# Side-chain preferences of a nanobody against a Dabb family protein

The starting design is a 124-residue nanobody that sets all three of its CDR loops against a largely helical face of a Dabb family protein from Actinomycetaceae. All structures and binding outcomes described here come from computation, and none from experiment.

Target sequence: MLRHVVMWKISADKLGSNAVREDVAERLSAELRALVGVVPGIIDLQAGPNCMNDEENWDFGLVVDFEDEEALRNYAVHPAHLEVVKQIRAVVSARVAVDFKF

Starting nanobody: QVQLQESGGGLVQAGGSLRLSCTVSGRSLILSYLGWFRQAAGKGREFVAAMSWLTDSTYHTDSVKGRFTISKDSAKNTMYLQMNSLKPEDTAVYYCAHKRRLLLNFGPGYFDNWGQGTQVTVSS

Residues are numbered sequentially along each chain, without an antibody numbering scheme. In CDR1, S28 and I30 lie against the target's L15, N18 and A19, L31 meets its R27, L28 and Q87, and Y33 hydrogen-bonds to its E83. CDR2 follows the target helix from E83 to V91, while CDR3 reaches target residues R27, E31, E83 and Q87. Each variant is made from the current lead, initially the starting design, and compared with it.

## Hydrophobic contacts of CDR1 and CDR3

The first variant combines I to L at position 30 with L to P at position 104. The isoleucine rests on target L15 and A19, and the leucine on target E83. With these substitutions, predicted binding comes out about equal, and the lead stays. L30 only grazes target L15, A19, V24 and R27, P104 shifts to target P79 and A80, and binder S28 loses contact with N18. The two substitutions may be individually neutral or may offset each other.

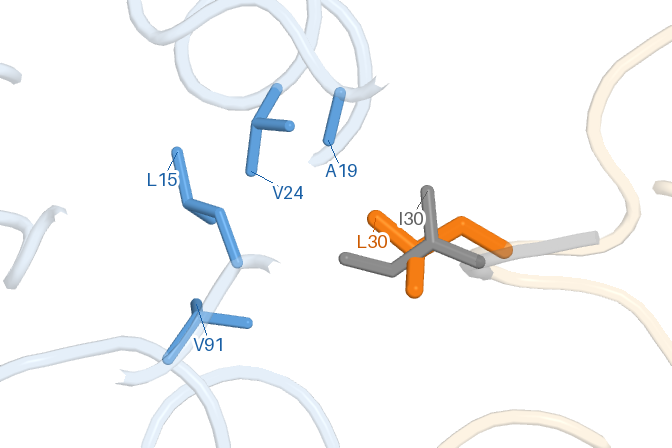
I to L at position 30 near target L15, A19, V24 and V91, with the old side chain in gray, the new one in orange and target residues in blue. The close-ups each come from a single predicted structure, whose polar contacts are dashed; some don't hold up in repeat predictions, and the text doesn't count them.

The next variant carries L to I at position 31, L to F at 102 and L to M at 103. Binder L31 and L102 form backbone hydrogen bonds to target R27 and E31 respectively, and both touch Q87, while L103 skims target E31 and V38. For predicted binding, the combination is strongly detrimental, and no reliable pose emerges. Earlier branching at 31 or a ring at 102 may fit poorly, but neither is tested alone.

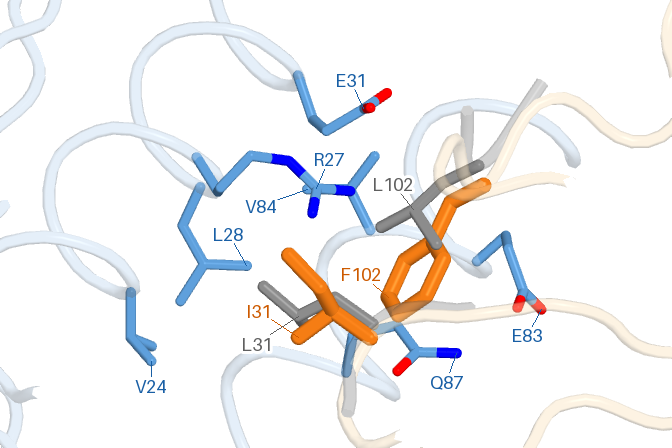
L to F at 102 and L to I at 31, overlaid on the earlier pose, with target R27, L28, E31 and Q87.

## Polar contacts and the CDR1 edge

S to D at position 57 is paired with N to D at 105. The serine hydrogen-bonds to target K86, whereas the asparagine has no lasting contact. Binding is predicted to improve, and both substitutions enter the lead. D57 lies against K86 and forms a salt bridge with it, although it also approaches the like-charged target E83, and binder T55 loses contact with Q87. Since D105 stays clear of the target, the salt bridge is the likelier, though unproven, source of the gain.

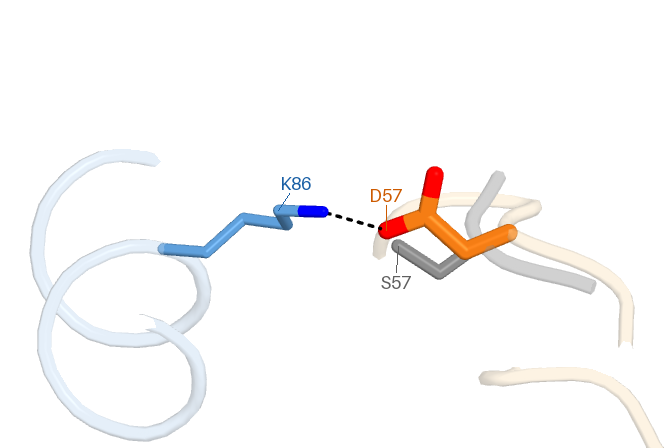
S to D at position 57, with target K86.

S to E at position 28 comes with L to M at 103 and Y to G at 110. S28 touches target N18, L103 brushes target V38 and A80, and Y110 makes no stable contact. In modelled binding this variant is improved, and all three substitutions are kept. E28 spans target N18 and A19, M103 settles on V38, and G110 remains off the target. Binder D57 keeps its salt bridge but no longer packs against K86 or crowds E83. Any of these changes could contribute.

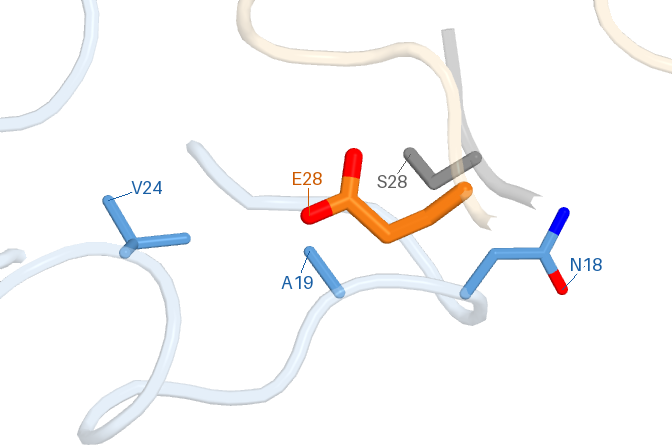
S to E at position 28, with target N18, A19 and V24.

I to L at position 30 now appears alone, replacing the isoleucine that rests on target L15 and A19. Predicted binding moves upward, and L30 is carried forward. It makes only light contact with target L15, A19, V24 and V91. Leucine branches farther from the backbone and may suit this hydrophobic patch or the loop's shape better, but such slight contacts do not establish a cause.

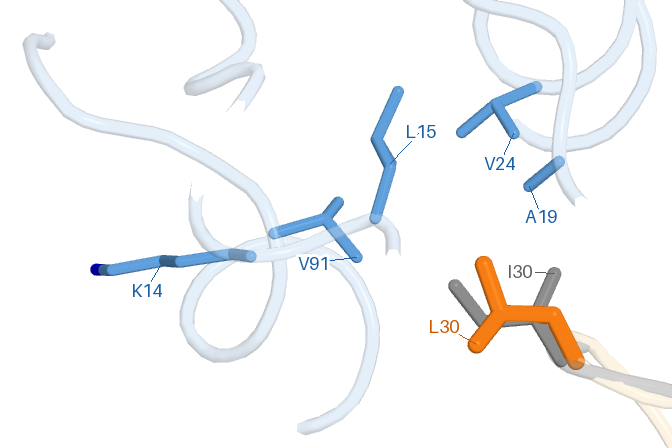
I to L at position 30, with target L15, A19, V24 and V91.

L to I at position 30 is then combined with D to N at 57, altering both those light contacts and the residue paired with target K86. With this pair, binding is expected to be far weaker, and the complex cannot be modelled with confidence. Asparagine resembles aspartate in shape but lacks its charge, which may compound the return to isoleucine.

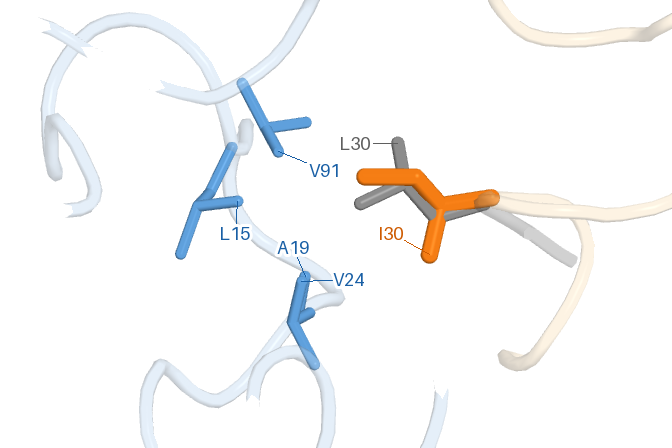
L to I at position 30, with target L15, A19, V24 and V91.

D to G at position 57 changes only the salt-bridge partner of target K86. The substitution is computed to be highly detrimental to binding. G57 has no sustained target contact, and binder E28 loses its contact with A19. The charge pair probably matters, though glycine may also loosen CDR2.

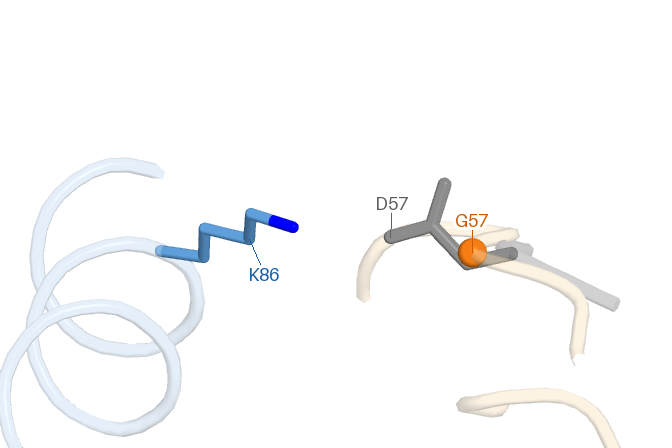
D to G at position 57, with target K86.

E to W at position 28 replaces the side chain lying along target N18 and A19. Predicted binding is greatly weakened relative to the lead. The tryptophan lies on target D23 and R27 instead, binder R100 stops packing against R27, and binder D57 again nears E83. The large ring seems to intrude on a neighbouring contact.

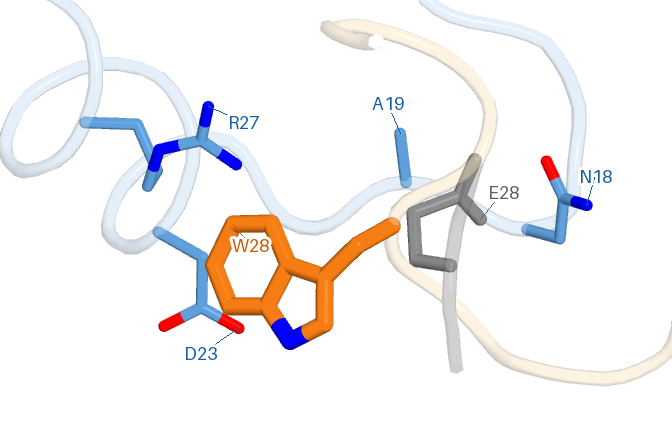
E to W at position 28, with target N18, A19, D23 and R27.

E to I at position 28 puts a smaller hydrophobic residue at the same site beside target N18 and A19. In predicted binding, this variant is severely impaired. I28 finds no consistent contact, and binder L31 loses its packing on target V24. Together with the tryptophan result, this suggests that the loop edge prefers a polar side chain.

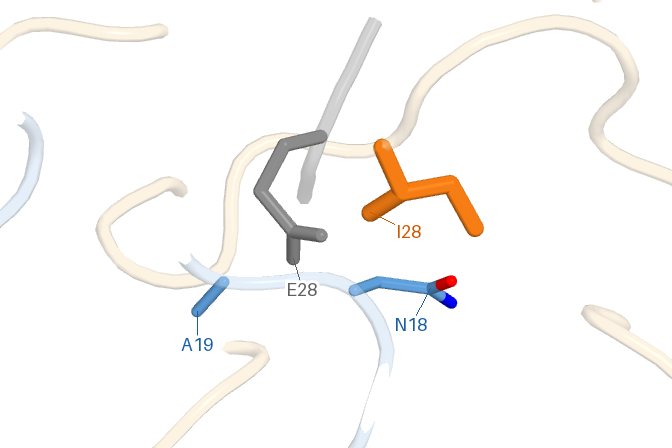
E to I at position 28, with target N18 and A19.

## The two helical flanks

Y to N at position 33 accompanies T to V at 55. The tyrosine lies against target E83 and hydrogen-bonds to it, and the threonine contacts target K86 and Q87. Computed binding falls sharply, leaving no dependable pose. Asparagine may be too short to reach E83, and valine removes a hydroxyl from polar surroundings, but their effects cannot be separated.

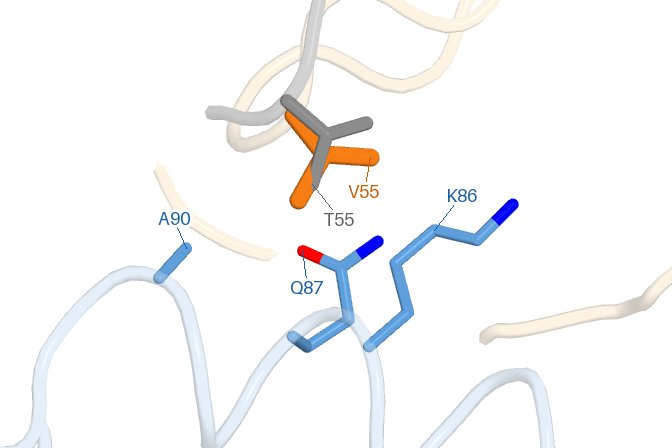
T to V at position 55, with target K86, Q87 and A90.

L to F at position 104 enlarges a CDR3 residue that rests on target E83. With phenylalanine, predicted binding comes out much weaker, and the pose is uncertain. Since proline was tolerated here alongside L30, the difficulty may be the bulk of the aromatic ring.

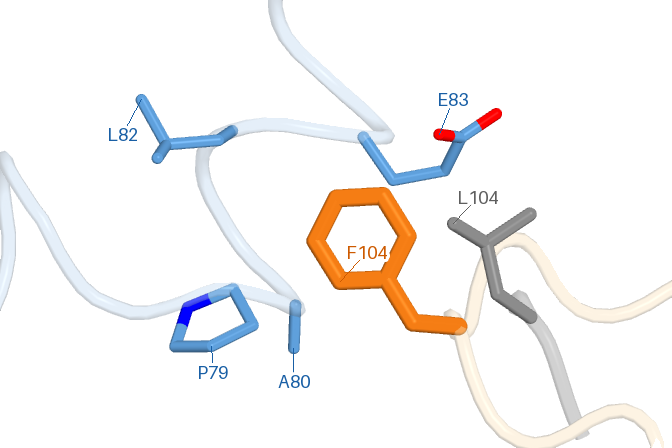
L to F at position 104, with target P79, A80, L82 and E83.

E to L at position 28 is joined by L to F at 31. E28 touches target N18 and A19, while L31 sits against target V24, R27 and L28. The pair is predicted to harm binding severely and yields no trustworthy pose. This fits the apparent polar preference at 28, although phenylalanine may also overfill the site at 31.

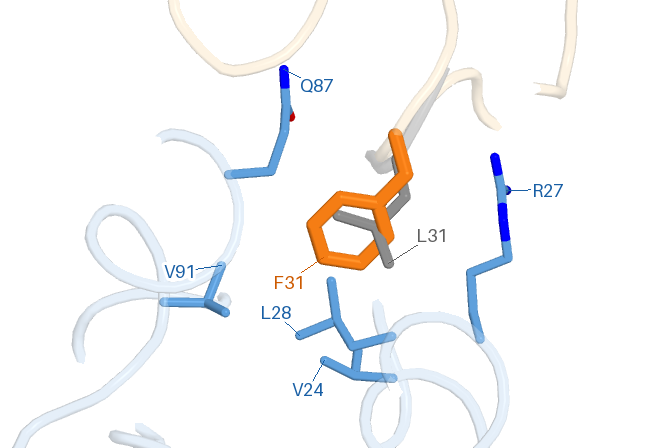
L to F at position 31, with target V24, R27, L28, Q87 and V91.

Another variant introduces L to I at position 30, L to D at 31 and T to W at 55. The two leucines face the target's hydrophobic patch around V24, and the threonine meets its K86 and Q87. Modelled binding is much weakened, with no well-defined complex. A charge beside target V24 and L28 could be costly, as could the bulk at 55 or the reversion at 30.

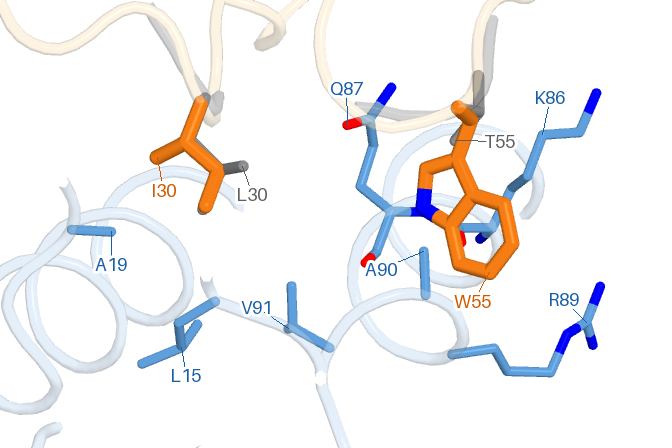
T to W at 55 and L to I at 30, overlaid on the earlier pose, with target L15, A19, K86, Q87 and V91.

R to E at position 100 reverses the charge of a residue that lies against the similarly charged target R27 and forms a backbone hydrogen bond to it. This variant's predicted binding is heavily impaired. E100 does form a salt bridge with R27, but the packing and backbone bond disappear. Those contacts apparently outweigh charge complementarity here.

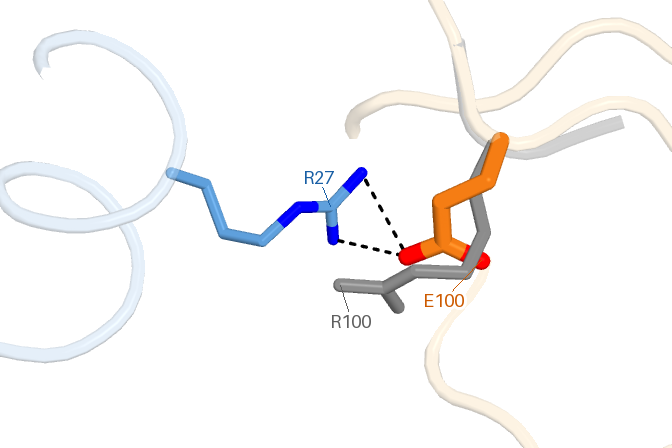
R to E at position 100, with target R27.

S to Y at position 52 replaces a small residue hydrogen-bonded to target Q87. Expected binding drops steeply, and no convincing pose is found. Tyrosine retains a hydroxyl but carries it much farther out, probably beyond the room available against the helix.

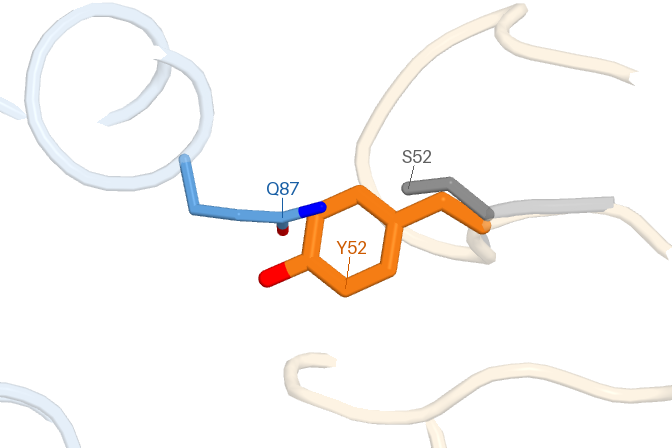
S to Y at position 52, overlaid on the earlier pose, with target Q87.

Y to P at position 33 is combined with T to F at 55 and L to E at 102. The original residues contact target E83, K86 and Q87, and E31 and Q87, respectively. With all three, binding is predicted to be far weaker, and the binder has no reliable placement. Proline cannot supply the tyrosine's hydrogen bond, phenylalanine adds bulk, and glutamate may repel E31, though their individual shares are unknown.

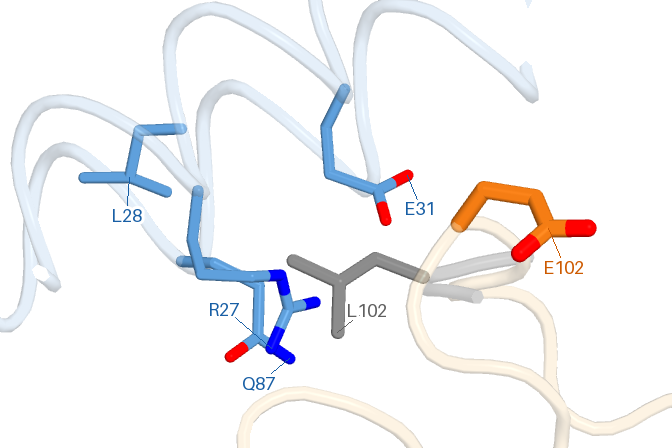
L to E at position 102, overlaid on the earlier pose, with target R27, L28, E31 and Q87.

## The resulting interface

The best design is the lead carrying E28, L30, D57, M103, D105 and G110. It is predicted to bind far better than the starting nanobody, and its interface is modelled with confidence.

Final nanobody: QVQLQESGGGLVQAGGSLRLSCTVSGRELLLSYLGWFRQAAGKGREFVAAMSWLTDDTYHTDSVKGRFTISKDSAKNTMYLQMNSLKPEDTAVYYCAHKRRLMLDFGPGGFDNWGQGTQVTVSS

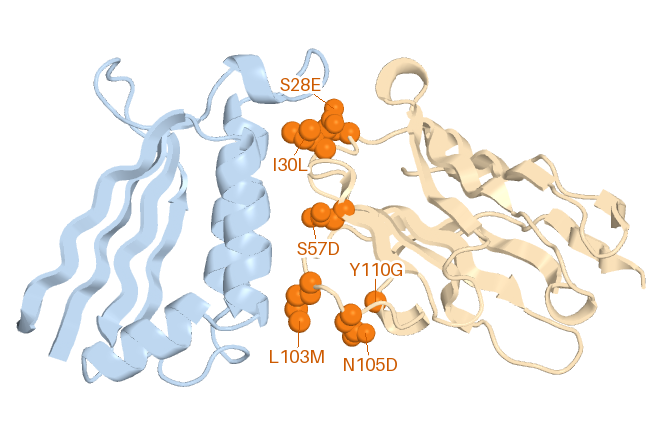
The whole final complex, with the target in pale blue, the binder in pale orange and side chains that differ from the start as orange spheres.

Along the target helix from E83 to V91, the predictions favor an acidic residue at binder position 57 to pair with K86, a small hydrogen-bonding residue at 52 for Q87, and leucine at 104 against E83. The modelled interface also retains Y33 on E83, T55 on K86 and Q87, and L54 on Q87, A90 and V91, although none of these three is tested alone.

On the other flank, the predictions favor a polar residue such as glutamate at binder position 28 beside target N18 and A19, leucine over isoleucine at 30, and arginine at 100 against target R27. Binder L31 and L102 supply packing and backbone hydrogen bonds, while binder R101 forms a salt bridge with target E31 and a hydrogen bond to the backbone of A34. The predictions argue against hydrophobic residues at 28, aromatic rings at 52 or 104, glycine at 57, and trading the established contacts at 100 for a salt bridge.